User: The target is a bacterial lactonase family protein, possibly just one domain of it. Where does this antibody Fv sit on it?

Target: MTISDADARPRAVLGYLPDGTTNLVFADAQGTSRAVVGVEPDGSTHALFSDRAGKIRTLVGVGADGVPSVSVLNENQGGGSPEAP

Starting Fv: VH: QVQLQQSGPELVRPGVSVKISCKGSGYDFQISNMHWVKQSHAESLEWIGVIKPINDETNYNQKFKDKATMTVDISSSTAYLELARLTSEDSAIYYCARSAYFSSVMLYWGQGTLVTVSS VL: DIVMTQTPKFLLVSAGDKVTITCKASQSIGKYITWYQQKPGQSPKLLIYYADKRFTGVPDRFTGSGYGTDFTFTISTVQAEDLAVYFCQQSYSSPATFGGGTKVEIK

Predicted complex (target, then binder):
């Protein structure tokens, strides 16, 4: 399921990935993925947030064992954004 | 389809190094963890370590700290295991395996790469 | 390192039999145990994680239980395609360690 803006740019995508992950991806007007929430096939969860350059800066989640965790990354540590819509 | 496609078998002489590749597809490579596991033919699985592609953070089994080097290339969705100064004891099947970012459960495994060190 | 003692090493059973495999950890690992199946010529495949959770697509005949140091993996009604080596693995403490495996054969 895809939500688009007035220029038909994808802005939110609800998806099911081949690995069994269900996620919701939000993109900005430039097509950069900025926020993702997901549930992995082992039941672990994550939410991640990227800067305007697409570098992941914050990940929060709960592992399959129920343990919560937070990762905070600077602009030199984060990889590219998760696949944008 | 989730696929972890490993490089082909290696036959090498003692004392050299080998670098095994593992290309991931069908999942978000950069927010997953990649594990490496050694299987000696006689009923033995040993965890080598794990690498987080997003920041290259590694955690090695102490046993393999001087033997193995794990790296990733996010742009190609490929993880690498380099084994140094090979001996006959390094002959084994080496697997890559993927876990979720906040989990160590190895959800999907590569097909394995046979490394044979001829004496 | 946490030692995982897996028993038995070998089982020869008939189709329809119940298979029980145990792993004993050298110290408490809570519920941080995973069970894998490795069929001949294949890589390991995840069956059970967090002691008792079945992975997606794993048939109901596969179950796990336990807490602390004593863990059990069961195949309630074994089928011919269940011929494999089964491994337990702890993920409580680095390094992750595996049991020695149990070969299950069907006569």
């Amino acid at each position: 399921m895809t939500i688009s803006d007035a220029d038909a740019r994808p802005r939110a995508v609800l998806g099911y990935l081949p690995d069994g992950t269900t996620n919701l991806v939000f993109a900005d007007a430039q097509g950069t993925s900025r926020a993702v929430v997901g549930v992995e096939p082992d039941g672990s969860t994550h939410a991640l947030f990227s800067d305007r350059a697409g570098k992941i800066r914050t990940l929060v989640g709960v592992g399959a064992d129920g343990v919560p965790s937070v990762s905070v990354l600077n602009e030199n540590q984060g990889g590219g954004s998760p696949e944008a819509p | 389809q989730v696929q972890l496609q490993q490089s082909g078998p290696e036959l090498v002489r003692p004392g050299v190094s080998v670098k095994i590749s593992c290309k991931g597809s069908g999942y978000d490579f950069q927010i997953s963890n990649m594990h490496w596991v050694k299987q000696s033919h006689a009923e033995s699985l040993e965890w080598i370590g794990v690498i987080k592609p997003i920041n290259d953070e590694t955690n090695y089994n102490q046993k393999f700290k001087d033997k193995a080097t794990m790296t990733v290339d996010i742009s190609s969705s490929t993880a690498y295991l380099e084994l140094a100064r090979l001996t006959s004891e390094d002959s084994a099947i080496y697997y890559c395996a993927r876990s979720a970012y906040f989990s160590s459960v190895m959800l999907y495994w590569g097909q394995g790469t046979l490394v044979t060190v001829s004496s | 390192d946490i030692v995982m003692t897996q028993t038995p090493k070998f089982l020869l059973v008939s189709a329809g039999d119940k298979v029980t495999i145990t792993c004993k950890a050298s110290q408490s690992i809570g519920k941080y145990i995973t069970w894998y199946q490795q069929k001949p010529g294949q890589s390991p495949k995840l069956l059970i994680y967090y002691a008792d959770k079945r992975f997606t697509g794993v048939p109901d005949r596969f179950t796990g239980s336990g807490y602390g140091t004593d863990f059990t993996f069961t195949i309630s009604t074994v089928q011919a395609e269940d011929l494999a080596v089964y491994f337990c693995q702890q993920s409580y403490s680095s390094p992750a360690t595996f049991g020695g495996g149990t070969k299950v054969e069907i006569k």

Reply: It covers a strand surface that includes target H46, L48 and L59, along with loops bearing the acidic D19, D42 and D65. Numbering is sequential along each chain, without an antibody scheme. The interfaces are model-generated, and all binding effects are predicted from them rather than measured.

User: What does heavy L107→K / light Y50→L do?

Reply: Heavy L107 in CDR-H3 rests against target P41 and D42, while light Y50 in CDR-L2 hydrogen-bonds to the backbone of target D65. Predicted binding is sharply reduced. The model cannot place this variant reliably, and neither substitution can be blamed individually.

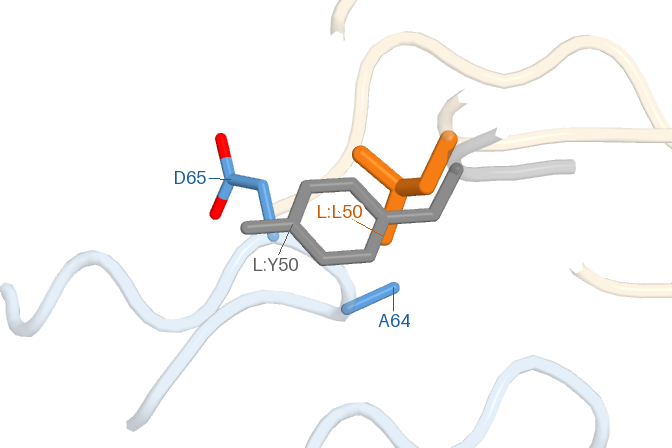
Light Y50→L near target A64 and D65, with the old side chain gray, the new one orange and target residues blue. Dashes in these pictures mark polar contacts in a single prediction; the text follows the consensus of the predictions, so the two can differ.

User: And heavy D56→S?

Reply: This CDR-H2 aspartate has no lasting contact with the target. Predicted binding is essentially unchanged. Serine makes none either, so the charge here seems unimportant. The starting design remains the current lead.

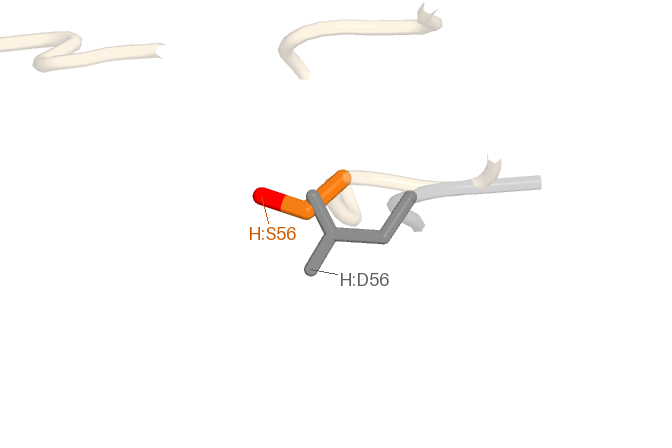
Heavy D56→S, with no target residue close enough to draw.

User: What about heavy V105→P?

Reply: The valine, in CDR-H3, only grazes target D42. This substitution is expected to enhance affinity greatly, and the variant becomes the current lead. Proline itself stays off the target, but heavy S103 gains a hydrogen bond to the backbone of target A64, and light K31 replaces light Y50 in bonding to the D65 backbone. Proline restricts backbone motion, so it may hold the loop in a favorable shape.

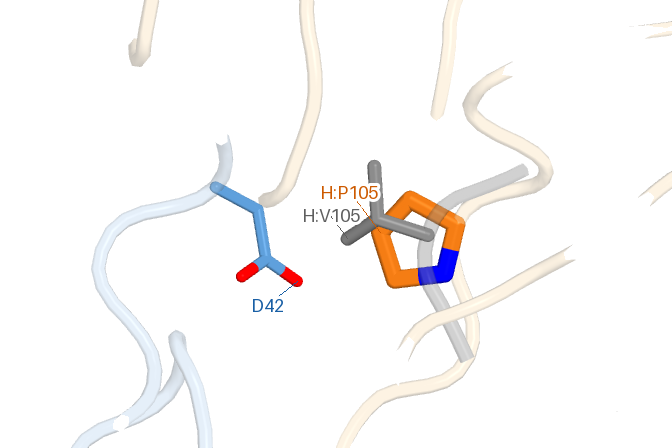
Heavy V105→P beside target D42.

User: How does heavy Y27→V / heavy F102→W fare?

Reply: Heavy Y27 in CDR-H1 leans on target D19, and heavy F102 in CDR-H3 nestles among target H46, L59, V60, G61 and S69. The variant is far less likely to bind, by the model. No dependable pose emerges. Tryptophan may be too bulky, or valine too small, but the pair leaves that unresolved.

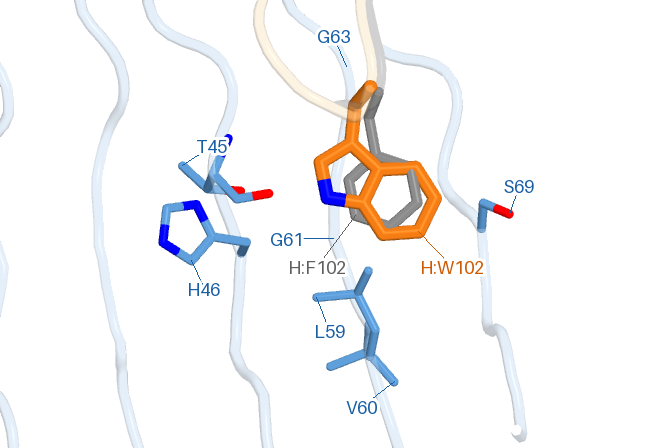
Heavy F102→W among target H46, L59, V60, G61 and S69.

User: Suppose heavy D56→S / light Y49→I?

Reply: Heavy D56 is off the interface, while the framework residue light Y49 touches target D42 and hydrogen-bonds to its backbone. Predicted binding stays about level, and neither substitution is kept. Isoleucine only skims target D42 and A64, and light F55 picks up contact with D42, perhaps compensating.

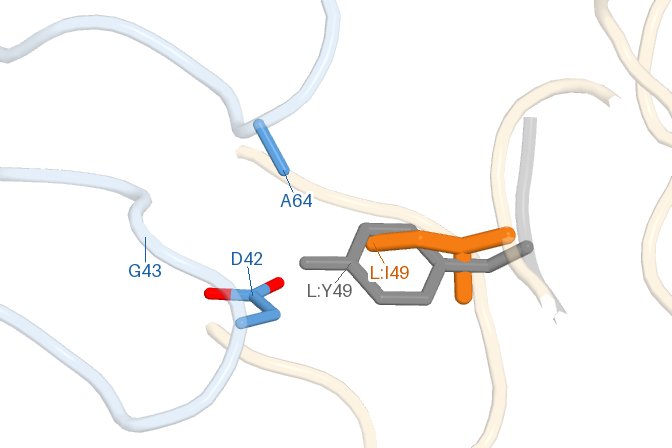
Light Y49→I near target D42, G43 and A64.

User: What happens with light F55→Q?

Reply: This CDR-L2 ring lies against target P41. A large reduction in affinity is expected. Glutamine scarcely reaches P41 or D42, heavy L107 shifts from D42 to P41, and light Y49 loses its packing against D42. A flexible polar side chain probably supports this patch less well than a flat hydrophobic ring.

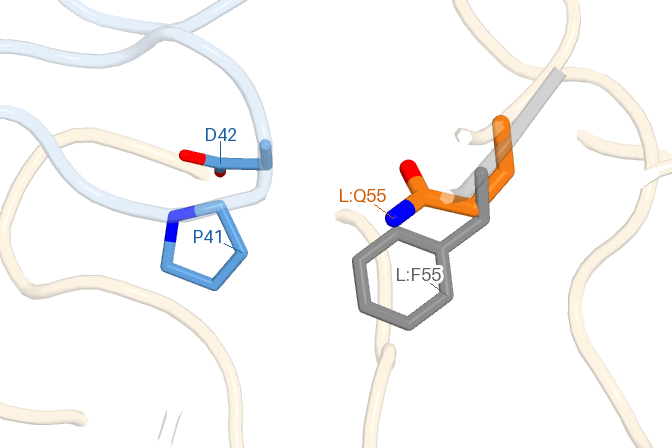
Light F55→Q beside target P41 and D42.

User: And heavy I31→D / light Y32→F?

Reply: Heavy I31 in CDR-H1 contacts target H46 and L48, and light Y32 in CDR-L1 hydrogen-bonds to target D65. Predicted binding is greatly reduced. The complex has no trustworthy pose. Placing a charge against a largely nonpolar patch and removing a bonding hydroxyl could each be costly.

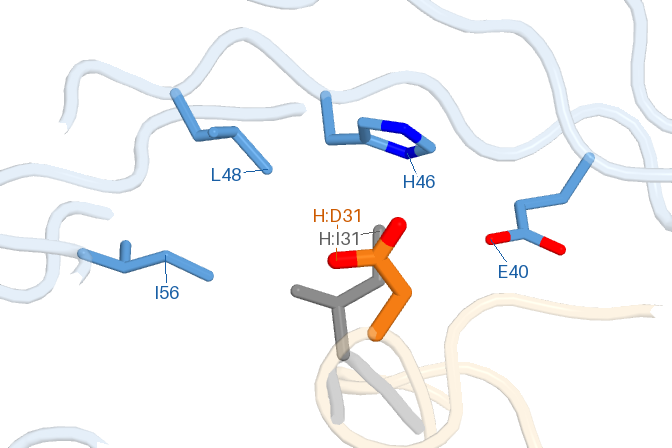
Heavy I31→D overlaid on the current lead's pose, near target E40, H46, L48 and I56.

User: What comes of heavy I54→V / heavy A100→T?

Reply: Heavy I54 in CDR-H2 touches target I56 and L73 and shares a backbone hydrogen bond with G79. Heavy A100 in CDR-H3 touches target E40. Predicted binding is improved, so both substitutions enter the current lead. Valine keeps the hydrophobic contacts without the G79 bond, while threonine still meets E40 and adds hydrogen bonds to target D42 and S44. Those bonds are a plausible cause, though neither substitution appears alone.

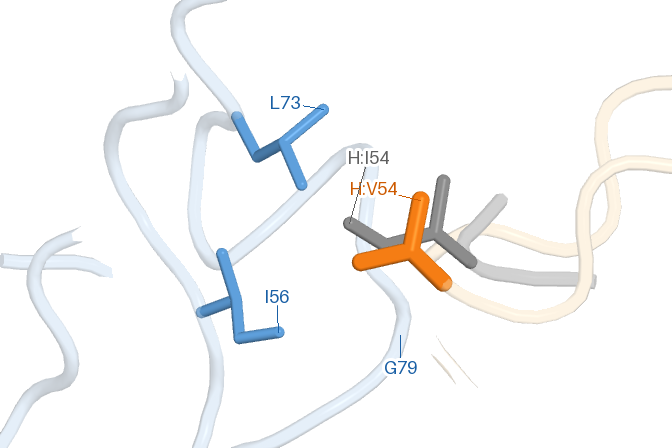
Heavy I54→V near target I56, L73 and G79.

User: How about heavy S103→T?

Reply: This CDR-H3 serine hydrogen-bonds to target D42 and the A64 backbone. The variant is less likely to bind, by the model. Threonine keeps the D42 bond but merely presses against target G63 and A64, and heavy T100 loses its bond to S44. The extra methyl probably crowds a tight polar network.

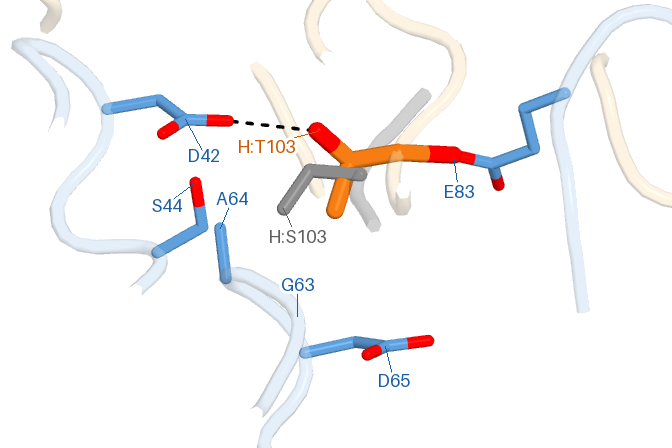
Heavy S103→T near target D42, S44, G63 and A64.

User: What does light Y32→M do?

Reply: The tyrosine rests on target D65 and hydrogen-bonds to it. The substitution is expected to reduce affinity. Methionine hardly reaches D65, and light K31 also loses its hold there, although light Y49 gains contact with target A64. The aspartate appears to prefer a hydrogen-bond donor, which methionine lacks.

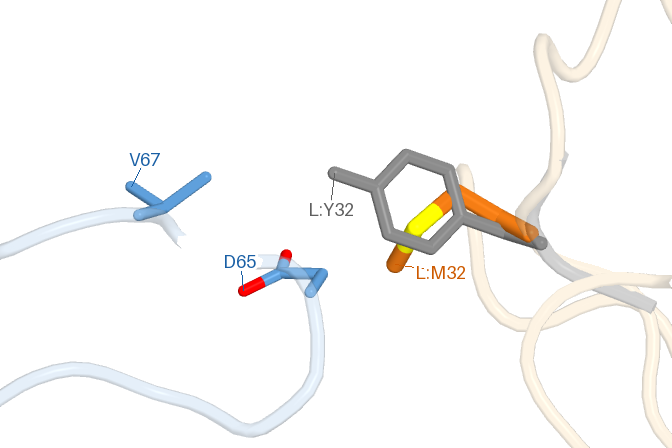
Light Y32→M near target D65 and V67.

User: And heavy I31→M?

Reply: Isoleucine sits against target H46 and L48. Predicted binding is reduced. Methionine keeps both contacts and also reaches target I56 and L59, so the contacts do not explain the loss. A compact, branched side chain may simply fit better than a flexible one.

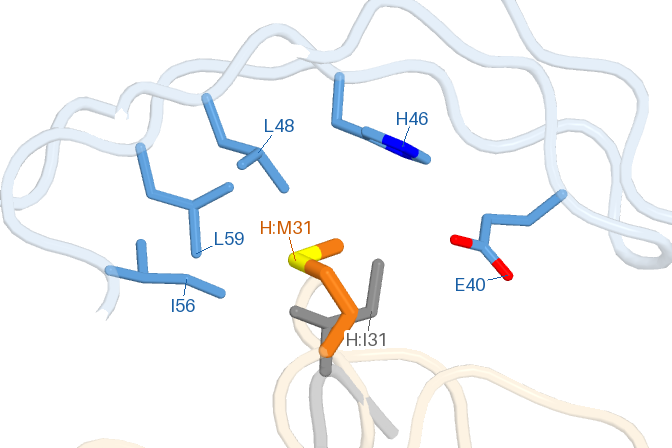
Heavy I31→M among target H46, L48, I56 and L59.

User: What about light Y49→P?

Reply: The current lead still has tyrosine here, bonded to the backbone of target D42. The model finds the variant about as likely to bind, and it is not carried forward. Proline makes no persistent target contact, and light F55 moves from P41 to D42. As with isoleucine, the tyrosine's bond seems dispensable.

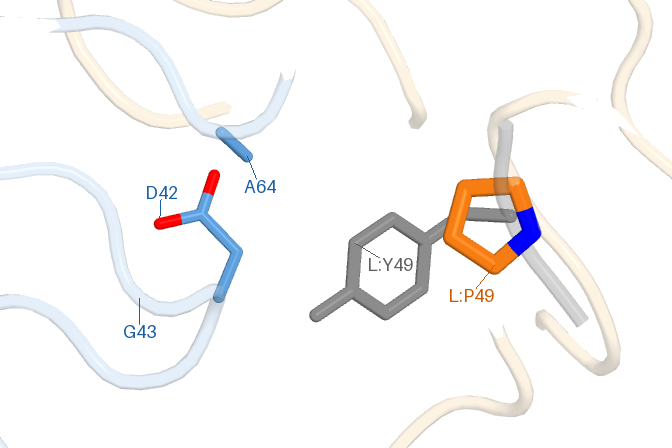
Light Y49→P near target D42, G43 and A64.

User: How does heavy F102→I fare?

Reply: The ring spans target H46, L59, V60, G61 and S69. Affinity is expected to fall steeply. Isoleucine meets G61, V62, G63 and S69, leaving H46, L59 and V60 behind. Heavy T100 also loses its packing against target D42, and light K31 its bond to the D65 backbone. Glycine leaves a shallow space on a strand, which a broad ring likely fills better.

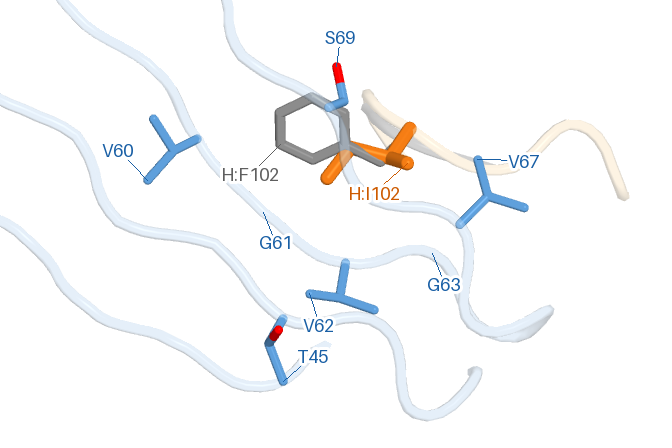
Heavy F102→I near target V60, G61, V62, G63 and S69.

User: And heavy Y27→F?

Reply: The tyrosine lies against target D19 without hydrogen-bonding to it. Predicted binding is improved, making this variant the current lead. Phenylalanine keeps the same contact, so the gain has no clear source at the interface. The ring may be what matters, with the hydroxyl an unneeded polar group.

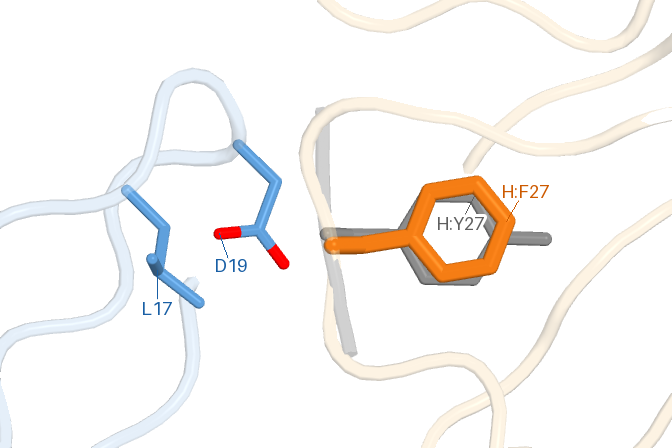
Heavy Y27→F near target L17 and D19.

User: What happens with light G30→R?

Reply: This CDR-L1 glycine does not engage the target. Predicted binding shows no real change, and glycine stays. Arginine finds no partner either, which suggests that a positive charge needs precise placement even near an acidic site.

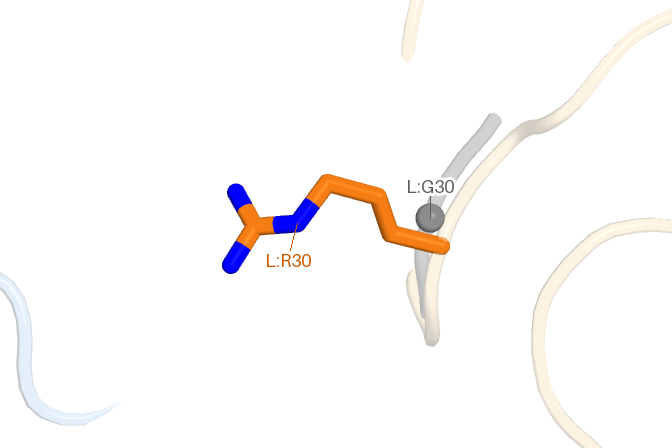
Light G30→R, with no target residue within drawing range.

User: Suppose heavy R98→L / light Y49→F?

Reply: Heavy R98 in CDR-H3 forms salt bridges with target D19 and E40, and light Y49 bonds to the D42 backbone. This pair is expected to reduce affinity. Leucine loses the salt bridges, phenylalanine touches D42 without bonding, and heavy V2 loses contact with target P18. Since light Y49 tolerates other replacements, the arginine is the likelier cause, though it is not isolated.

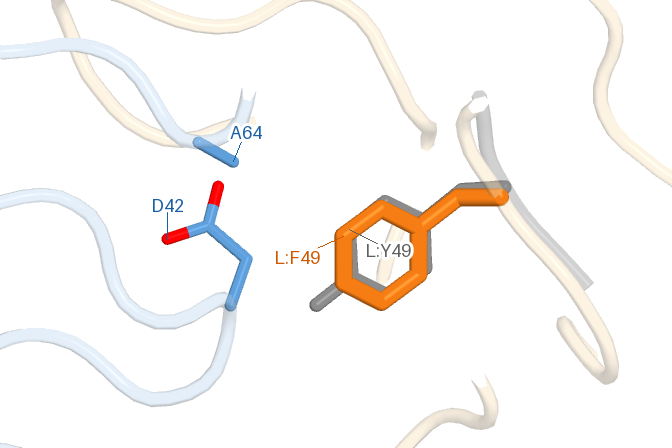
Light Y49→F near target D42 and A64.

User: And light T56→S?

Reply: This CDR-L2 threonine just brushes target P41. Predicted binding is about the same, so the current lead stands. Serine drops that marginal contact, which apparently contributes little.

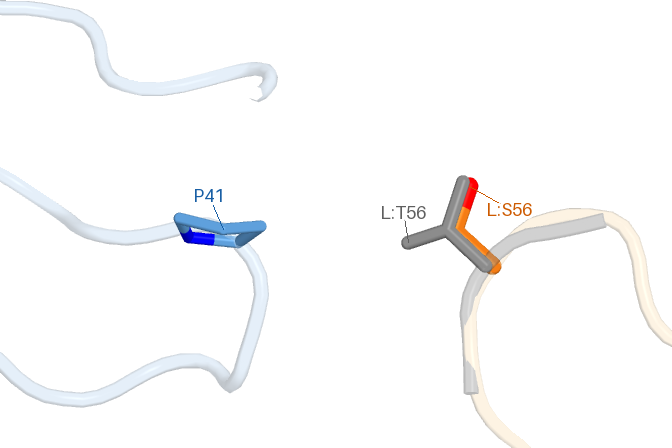
Light T56→S near target P41.

User: Which design comes out best overall?

Reply: It carries heavy Y27→F / I54→V / A100→T / V105→P with the starting light chain. Its predicted binding is greatly improved over the start, and its interface is modelled with confidence.

Final Fv: VH: QVQLQQSGPELVRPGVSVKISCKGSGFDFQISNMHWVKQSHAESLEWIGVIKPVNDETNYNQKFKDKATMTVDISSSTAYLELARLTSEDSAIYYCARSTYFSSPMLYWGQGTLVTVSS VL: DIVMTQTPKFLLVSAGDKVTITCKASQSIGKYITWYQQKPGQSPKLLIYYADKRFTGVPDRFTGSGYGTDFTFTISTVQAEDLAVYFCQQSYSSPATFGGGTKVEIK

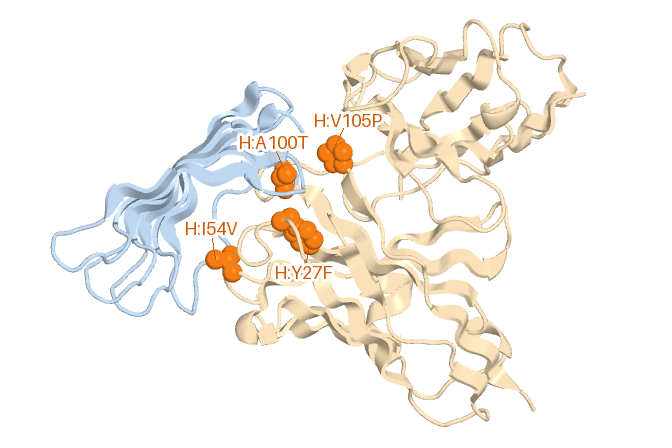
The final complex, with the target pale blue, the binder pale orange and side chains that differ from the start as orange spheres.

User: What does this target want from a binder?

Reply: On the strands, the predictions favor well-fitted hydrophobic side chains: phenylalanine at heavy 102 over target L59 to G61, and isoleucine at heavy 31 against H46 and L48. Heavy Y101 and V54 extend that coverage, though their individual contributions are untested.

Around the acidic residues, they favor well-placed donors: serine at heavy 103 for target D42, tyrosine at light 32 for D65, and probably threonine at heavy 100 for D42 and S44 and arginine at heavy 98 for D19 and E40. They also favor phenylalanine at heavy 27 and light 55, and proline at heavy 105, which seems to act through loop shape.

Heavy 56 and light 30, 49 and 56 tolerate the replacements seen, with no predicted gain. The model argues against trading the rings at heavy 102, light 32 or light 55 for nonaromatic side chains, adding bulk at heavy 103, or lengthening heavy 31 just to reach more of the target.